Interviewer: The target is a glyoxalase/bleomycin resistance protein/dioxygenase from Paenibacillus, and the binder is a nanobody, each chain numbered sequentially as shown.
Target sequence: MFLNNYSYSSFGVDDIAKAAIFYGNTLGLKVEEDGFGFKLSLNGTEVYVMPMGPHYQPAAYHVLNFDVSNIEQAVADLRQQGIAIEVIAGMEHDELGIMRGKAAGTGPDMAIFKDPSGNMLAVIEE
Starting nanobody sequence: QVQLVETGGGLVQAGGSLRLSCAASGNINDDYNLGWYRQAPGKQRELVAAIFSGGLKVYADSVQGRFTISRDNAKNAVYLQMNSLTPEDTAVYFCNAKKIRDTITDTDGDYWGQGTQVTVSS

Structure prediction before any mutation:
């Protein structure tokens, strides 16, 4: 039904200007104005970020994942930018805040952080 | 490598206007997100305005409607038009260029100017 159409993912934020600052300025990603929000042009994908207003509630899952070759370095880089690494209740984290799924045999290594609207993002080392 | 030089600062009375310019020694076209920051005495440096490579402009709440950021790719420059100035706008203003990246683990290409003083008297 949709085979020849372009497709993309999207998520909401409560403050579009603060989100553009976070994704474009703090994270240094390519941010382009698009309608009421902005587009992130990432390697191999596009994501639309939409203004949902001050009553927006973030999803309970990570909305954007970054594959990284060195998760310890990625966590250090995030902290240097002033971004806290989230500790998820009921999950084991090491002293760096990393969930070590490879050593546990349960999946990749992962660390979680949040944007200004409370959306969860992840860095993942396969 | 990029070097950034700010000009256009000075003393101005409240209600007045100034136009800051930032000249770059390297090409700052579509590969960079550009911004103006300011730092008042005893305060942390804060973002004033940013213009992204796609043309999207964002402003701090305190300057919205009074300040306008723009870029001129042919002149390799970024500008900040500041209108309706108040004493609270007194600060050192810094130009910034951040290289666009497709991942969050590359921190290369974050460049700053030396700053230009803006003083708004009442």
Every structure and every effect on binding discussed here is computed from models, and none has been tested in the laboratory. The first mutant pairs S53T in CDR2 with D102Y in CDR3. How does it fare against the starting design?

Designer: It is predicted to be beneficial, so Thr53 and Tyr102 carry forward. Asp102 packs only against the target's Asn43. Tyr102 covers Lys30, Ser41, Leu42 and Asn43, and its backbone hydrogen-bonds with Asn43. A large aromatic ring probably covers this surface better than a short acid. Residue 53 only grazes the target's Lys30 and Val31 before and after, but the two edits aren't separated.

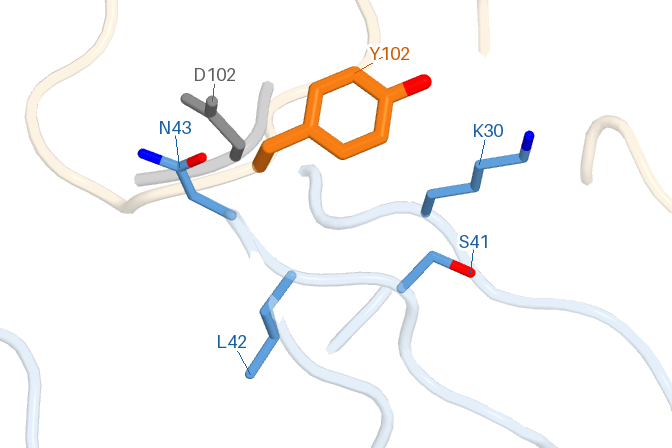
D102Y, with the old side chain in gray, the new one in orange and the target's Lys30, Ser41, Leu42 and Asn43 in blue. These views use one predicted model apiece and draw its polar contacts as dashes; some don't hold up in repeat predictions, and the text doesn't count them.

Interviewer: The next mutant joins L56M in CDR2 to T105L in CDR3. Does either new side chain find more to hold?

Designer: The pair is predicted to boost binding, and both edits stay in the working design. Leu56 rests on the target's Glu33, while Met56 reaches Ala20, Glu33 and Phe38, perhaps because its side chain is longer and more flexible. Residue 105 goes the other way: Thr105 packs against the target's Val68, and Leu105 has no lasting contact. The contacts favor L56M, but the gain belongs to the pair.

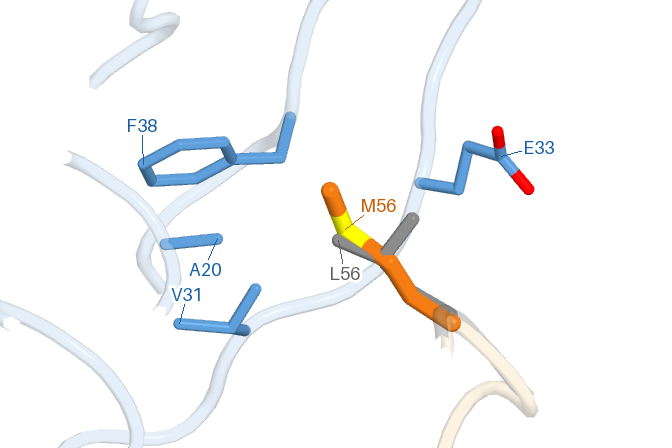
L56M beside the target's Ala20, Val31, Glu33 and Phe38.

Interviewer: Now two conservative edits in CDR3, I104V and L105I. Is such a small trim tolerated?

Designer: No, this mutant is predicted to be strongly deleterious, and the working design stands. Ile104 sits among the target's Leu27, Phe66, Phe113 and Val123; Val104 keeps only Phe66. The smaller side chain likely underfills that greasy pocket. Ile105 merely brushes Asp77, so it offers little in return, though its share of the loss isn't isolated.

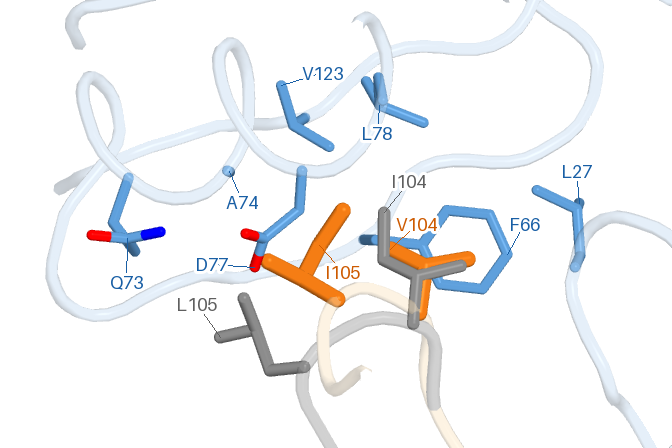
I104V and L105I, with the target's Leu27, Phe66, Gln73, Ala74, Asp77, Leu78 and Val123.

Interviewer: The next mutant changes three residues: N33S in CDR1, with R101N and Y102V in CDR3. What do the originals do, and can the replacements manage it?

Designer: Binding is predicted to diminish sharply. In the working design, the Asn33 side chain hydrogen-bonds to the target's backbone at Gly24 and Leu29. The Arg101 side chain does the same at Leu27, while its backbone pairs with Gly28 and Lys30. Tyr102 covers Lys30 through Asn43. The model can't place the replacements reliably, so their contacts are unknown. All three are smaller, which probably costs reach, but the blame can't be divided.

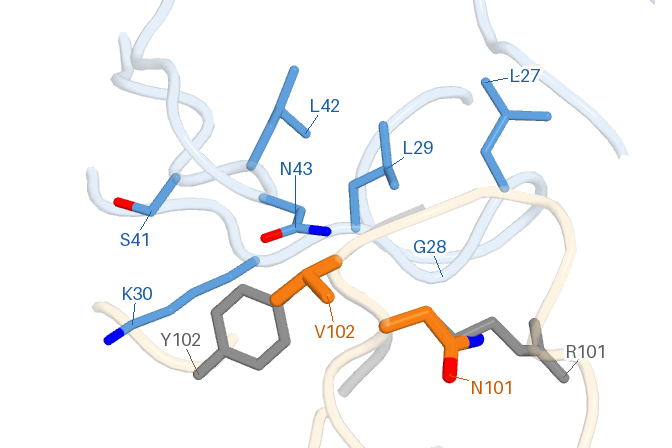
R101N and Y102V near the target's Leu27, Gly28, Leu29, Lys30, Ser41, Leu42 and Asn43.

Interviewer: What about R101A together with I104R, which removes one arginine from CDR3 and puts another three positions along?

Designer: It is predicted to be strongly deleterious. Ala101 has no side chain able to replace arginine's hydrogen bond to the target's Leu27 backbone. Arg104 would bring a charge to the spot where Ile104 meets Leu27, Phe66, Phe113 and Val123, and burying charge among such residues is usually costly. The new placement is too uncertain to show which edit hurts more.

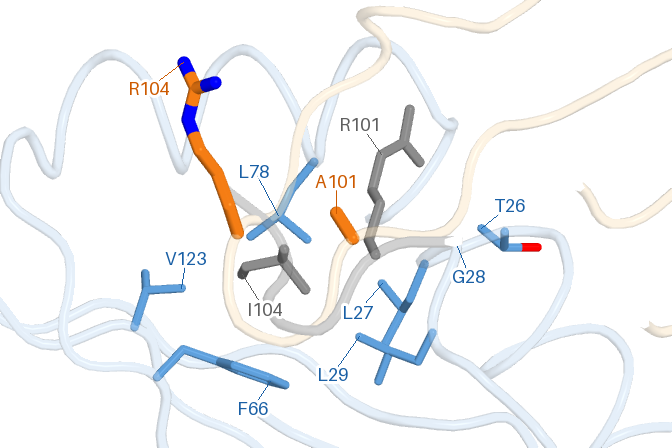
R101A and I104R with the target's Thr26, Leu27, Gly28, Leu29, Phe66, Leu78 and Val123.

Interviewer: Next come F52N in CDR2 and I104M in CDR3. One swaps an aromatic for a polar group, while the other stays hydrophobic. Does that balance out?

Designer: It doesn't: the mutant is predicted to be far worse than the working design. Phe52 packs on the target's Ala20, Gly24, Asn25 and Val31, a largely nonpolar patch that a polar asparagine probably suits poorly. Met104 replaces the isoleucine in the Leu27 and Phe66 pocket. Neither new side chain has a trustworthy position, so I104M can't be judged alone.

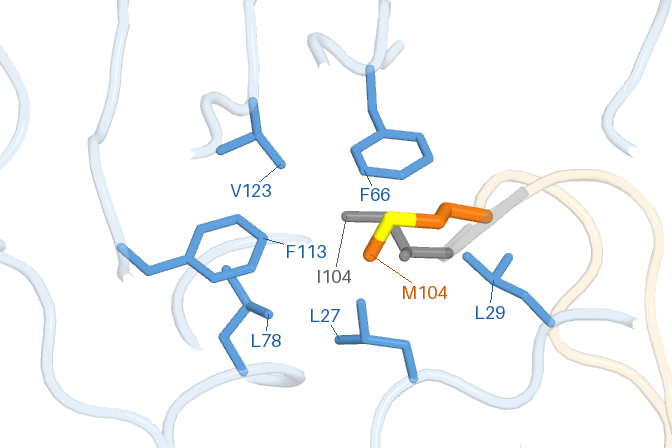
I104M among the target's Leu27, Leu29, Phe66, Leu78, Phe113 and Val123.

Interviewer: T53V in CDR2 and L105P in CDR3 both touch residues with few contacts. Does this mutant change anything?

Designer: Hardly: it is predicted to be neutral, so the working design keeps Thr53 and Leu105. Thr53 lightly touches the target's Lys30 and Val31, and Val53 loses even that. Leu105 has no stable partner, while Pro105 just reaches Asp77. With so little contact at either position, there is probably little to gain or lose.

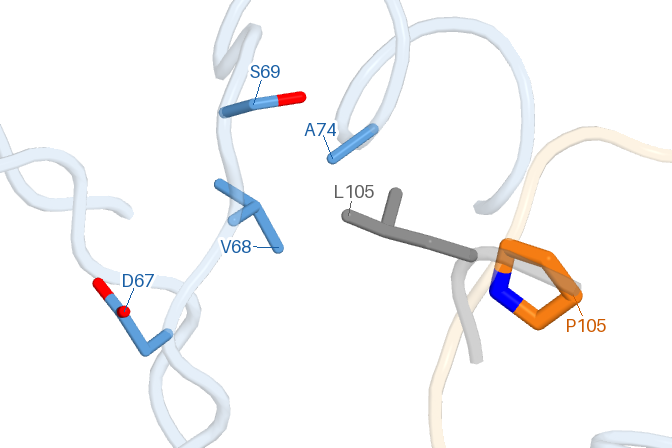
L105P near the target's Asp67, Val68, Ser69 and Ala74.

Interviewer: Another triple: G54S in CDR2, plus Y102F and I104E in CDR3. The phenylalanine keeps the ring, but the glutamate adds a negative charge. Which way does it go?

Designer: Strongly downward, by prediction. Gly54 only skims the target's Val31 and Glu32, so little contact is at stake there. Ile104, by contrast, fills the pocket of Leu27, Phe66, Phe113 and Val123, where an acid is likely to be a poor fit. The modelled pose is unreliable, and this mutant can't tell us whether Phe102 would be acceptable alone.

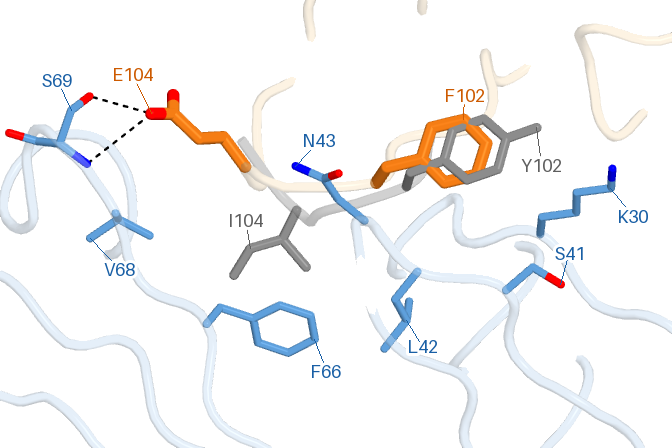
Y102F and I104E with the target's Lys30, Ser41, Leu42, Asn43, Phe66, Val68 and Ser69.

Interviewer: V58P in CDR2 comes with Y102R in CDR3. Could a long arginine stand in for the tyrosine?

Designer: The mutant is predicted to be strongly deleterious, even though many contacts survive. Arg102 still packs on the target's Ser41, Leu42 and Asn43, and its side chain gains a hydrogen bond to the Leu42 backbone. However, it now sits near Lys30, and two positive charges probably repel. Pro58 keeps Val58's contact with Ile21, yet its part in the loss remains open.

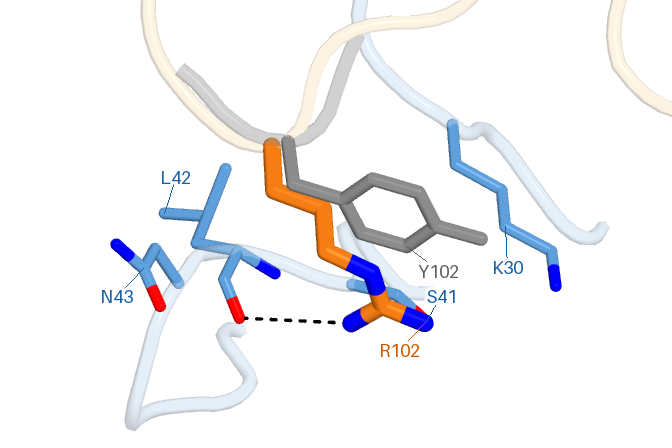
Y102R beside the target's Lys30, Ser41, Leu42 and Asn43.

Interviewer: Three CDR3 edits now: R101A, Y102N and L105Y. Can an aromatic at 105 make up for losing the one at 102?

Designer: Apparently not; binding is predicted to diminish greatly. The working design loses Arg101's side chain, which bonds to the target's Leu27 backbone, and Tyr102's broad cover over Lys30, Ser41, Leu42 and Asn43. Ala101 and Asn102 are probably too small to replace them. No dependable contact can be read for Tyr105, and the three effects can't be separated.

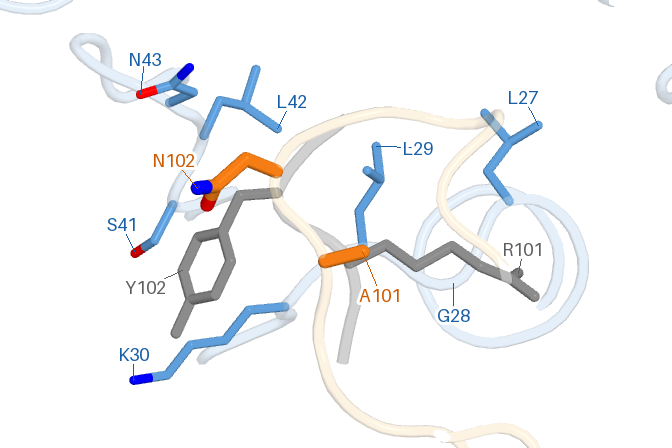
R101A and Y102N with the target's Leu27, Gly28, Leu29, Lys30, Ser41, Leu42 and Asn43.

Interviewer: The following mutant adds charge twice, with N33R in CDR1 and G54E in CDR2. Does the target welcome it?

Designer: This one, too, is predicted to be strongly deleterious. Asn33's side chain hydrogen-bonds to the target's backbone at Gly24 and Leu29, and no reliable replacement appears for Arg33. Gly54 lies close to the target's Glu32, so an acid there probably meets like charge. Either edit could be responsible.

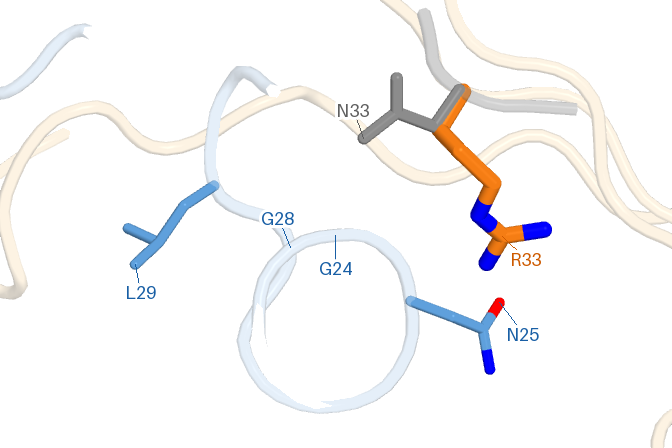
N33R laid onto the earlier design's pose, near the target's Gly24, Asn25, Gly28 and Leu29.

Interviewer: T53I in CDR2 is paired with R101Y in CDR3. Can a bulky tyrosine take over from Arg101?

Designer: The prediction is a large loss. Arg101 packs on the target's Gly28, and its side chain bonds to the Leu27 backbone; its own backbone also pairs with Gly28 and Lys30. Tyrosine lacks arginine's charge and long, flexible reach, which may be why it fails to substitute. Thr53 makes only slight contact, so R101Y is the likelier culprit, but that isn't proven.

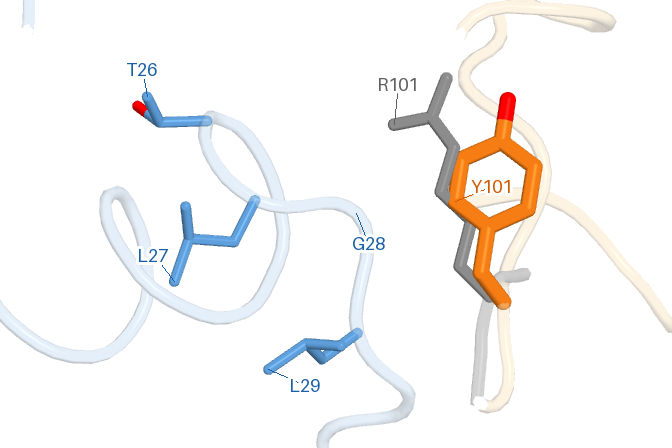
R101Y with the target's Thr26, Leu27, Gly28 and Leu29.

Interviewer: V58Y in CDR2 enlarges a side chain while I100V in CDR3 trims one. What happens when both change?

Designer: The mutant is predicted to be deleterious, though less severely than many others. That is surprising, since Tyr58 adds the target's Ala17 and Ala20 to Val58's contact with Ile21, and hydrogen-bonds to Glu33. Val100 still packs on Lys30. Elsewhere, Asn33 loses its bond at Leu29 and Met56 leaves Phe38. These contacts don't clearly explain the result.

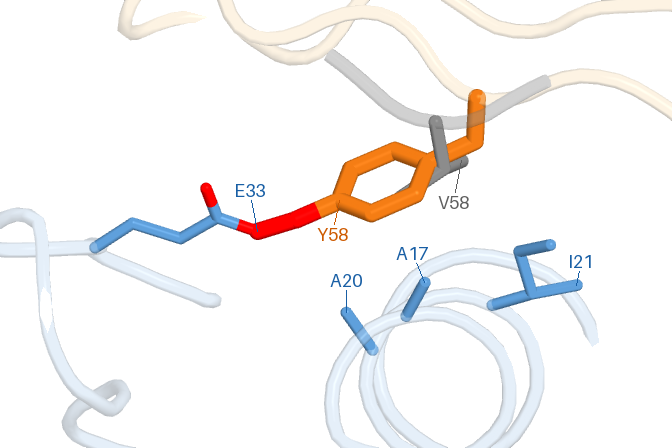
V58Y beside the target's Ala17, Ala20, Ile21 and Glu33.

Interviewer: N33D in CDR1 and I104L in CDR3 are both close in size to the originals. Is that close enough?

Designer: Not quite: the pair is predicted to diminish binding, by a plain margin. Asp33 only grazes the target's Gly24 and Leu29, without the hydrogen bonds of Asn33. Leu104 holds Leu27 and Phe66 but drops Phe113 and Val123, perhaps because its differently branched side chain fills the pocket less well. Leu105 gains Asp77 and Leu78, evidently without making up the difference.

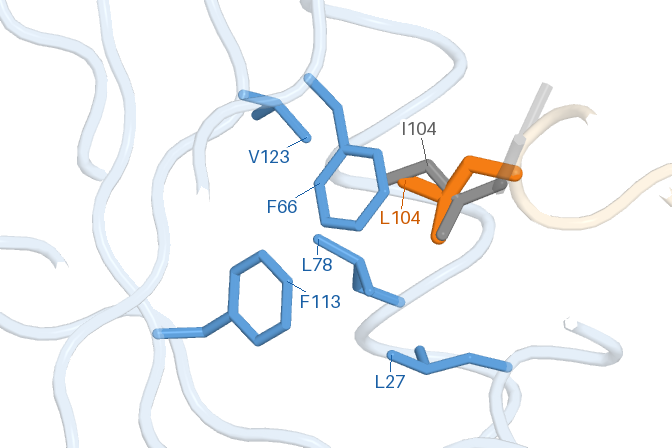
I104L with the target's Leu27, Phe66, Leu78, Phe113 and Val123.

Interviewer: Now N33I in CDR1, F52L in CDR2 and I100V in CDR3. This gives up a polar side chain and an aromatic. Does it pay?

Designer: It is predicted to be beneficial, and Ile33, Leu52 and Val100 join the working design. Ile33 gives up Asn33's hydrogen bonds but packs on the target's Gly28. Leu52 keeps all of Phe52's partners, Ala20, Gly24, Asn25 and Val31, and Val100 adds Leu29 to Lys30. Compact aliphatic side chains seem to suit this surface. The credit stays shared, and the contacts of Met56 with Phe38 and of Arg101's side chain with Leu27 are lost.

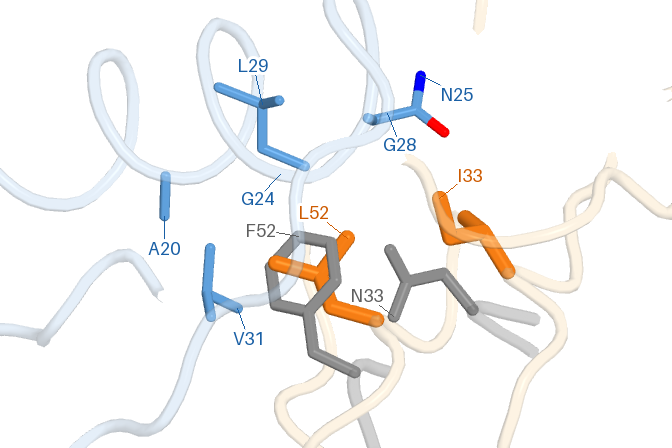
N33I and F52L near the target's Ala20, Gly24, Asn25, Gly28, Leu29 and Val31.

Interviewer: From there, the next mutant takes L52G in CDR2 and K98R in CDR3. One removes a side chain; the other keeps its charge. What follows?

Designer: A strongly deleterious effect is predicted. Glycine has no side chain to cover the target's Ala20, Gly24, Asn25 and Val31 as Leu52 does, which probably leaves a gap. Lys98 packs on Asn25 and its side chain bonds to that residue's backbone, but whether Arg98 could do the same is unclear, because the modelled pose isn't reliable.

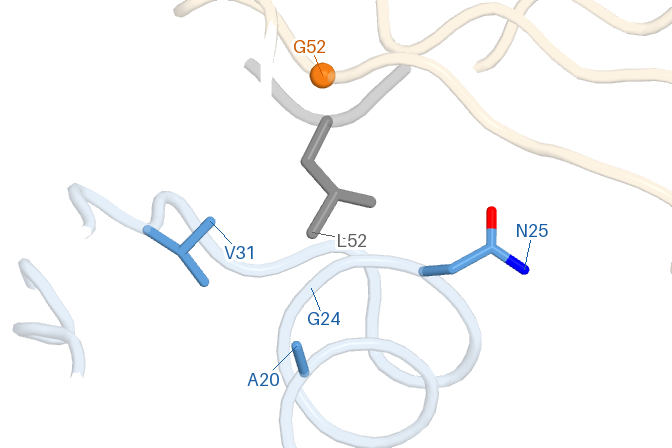
L52G laid onto the earlier design's pose, with the target's Ala20, Gly24, Asn25 and Val31.

Interviewer: And M56R in CDR2 with I104T in CDR3? The arginine would sit near the target's Glu33.

Designer: Even with that possible attraction, binding is predicted to diminish sharply. Met56 packs on the target's Ala20 and Glu33, and Ile104 on Leu27, Phe66, Phe113 and Val123. Threonine is more polar than isoleucine and probably suits that pocket less well. With no firm placement for either residue, the two edits can't be weighed separately.

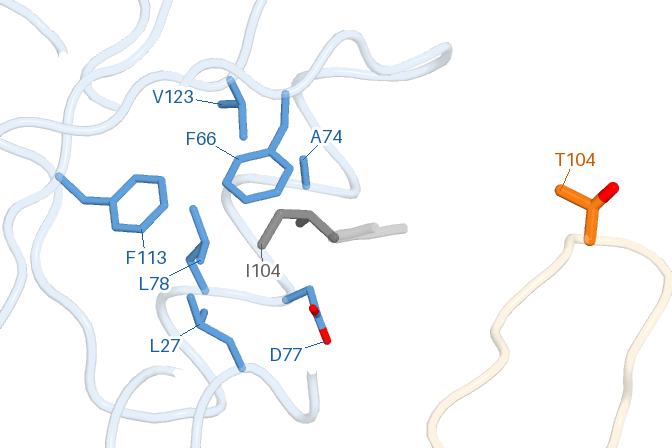
I104T laid onto the earlier design's pose, with the target's Leu27, Phe66, Ala74, Asp77, Leu78, Phe113 and Val123.

Interviewer: Which design is the overall best, then?

Designer: It is the one carrying N33I, F52L, S53T, L56M, I100V, D102Y and T105L, and it is predicted to bind far better than the start.
Final nanobody sequence: QVQLVETGGGLVQAGGSLRLSCAASGNINDDYILGWYRQAPGKQRELVAAILTGGMKVYADSVQGRFTISRDNAKNAVYLQMNSLTPEDTAVYFCNAKKVRYTILDTDGDYWGQGTQVTVSS

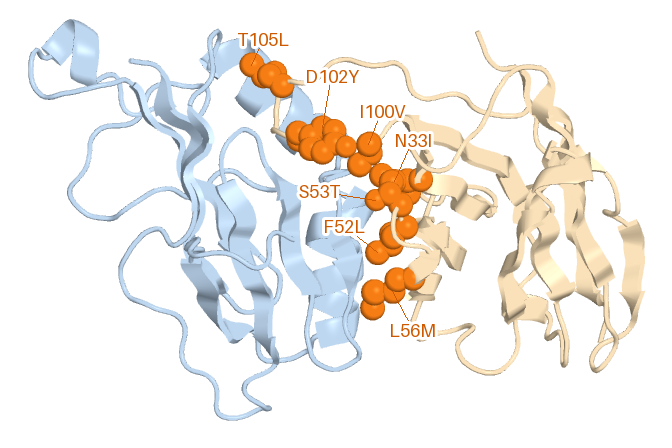
The whole final complex, with the target in pale blue, the nanobody in pale orange and the changed side chains as orange spheres.

Interviewer: What does this target want from a binder?

Designer: The predictions favor isoleucine at 104, filling the pocket of the target's Leu27, Phe66, Phe113 and Val123. Every replacement tried there, whether smaller, polar, charged or another hydrophobic, falls in a losing mutant, though always with a companion edit. They also favor Arg101 against Gly28 and Lys30, and Tyr102 across Lys30, Ser41 and Leu42; a positive charge at 102 looks risky beside Lys30.

In CDR2, position 52 wants a hydrophobic side chain over the target's Ala20, Gly24, Asn25 and Val31: phenylalanine or leucine serves, while asparagine and glycine appear in losing mutants. Met56 and Val58 are worth keeping, as is Lys98 at Asn25, though the evidence on each is thinner. Ile33 and Val100 belong to a winning group, but I100V also appears in a losing one, so neither earns credit alone. Positions 53 and 105 look more forgiving. Above all, avoid putting charge into the Ile104 pocket or trimming the side chains that fill this surface.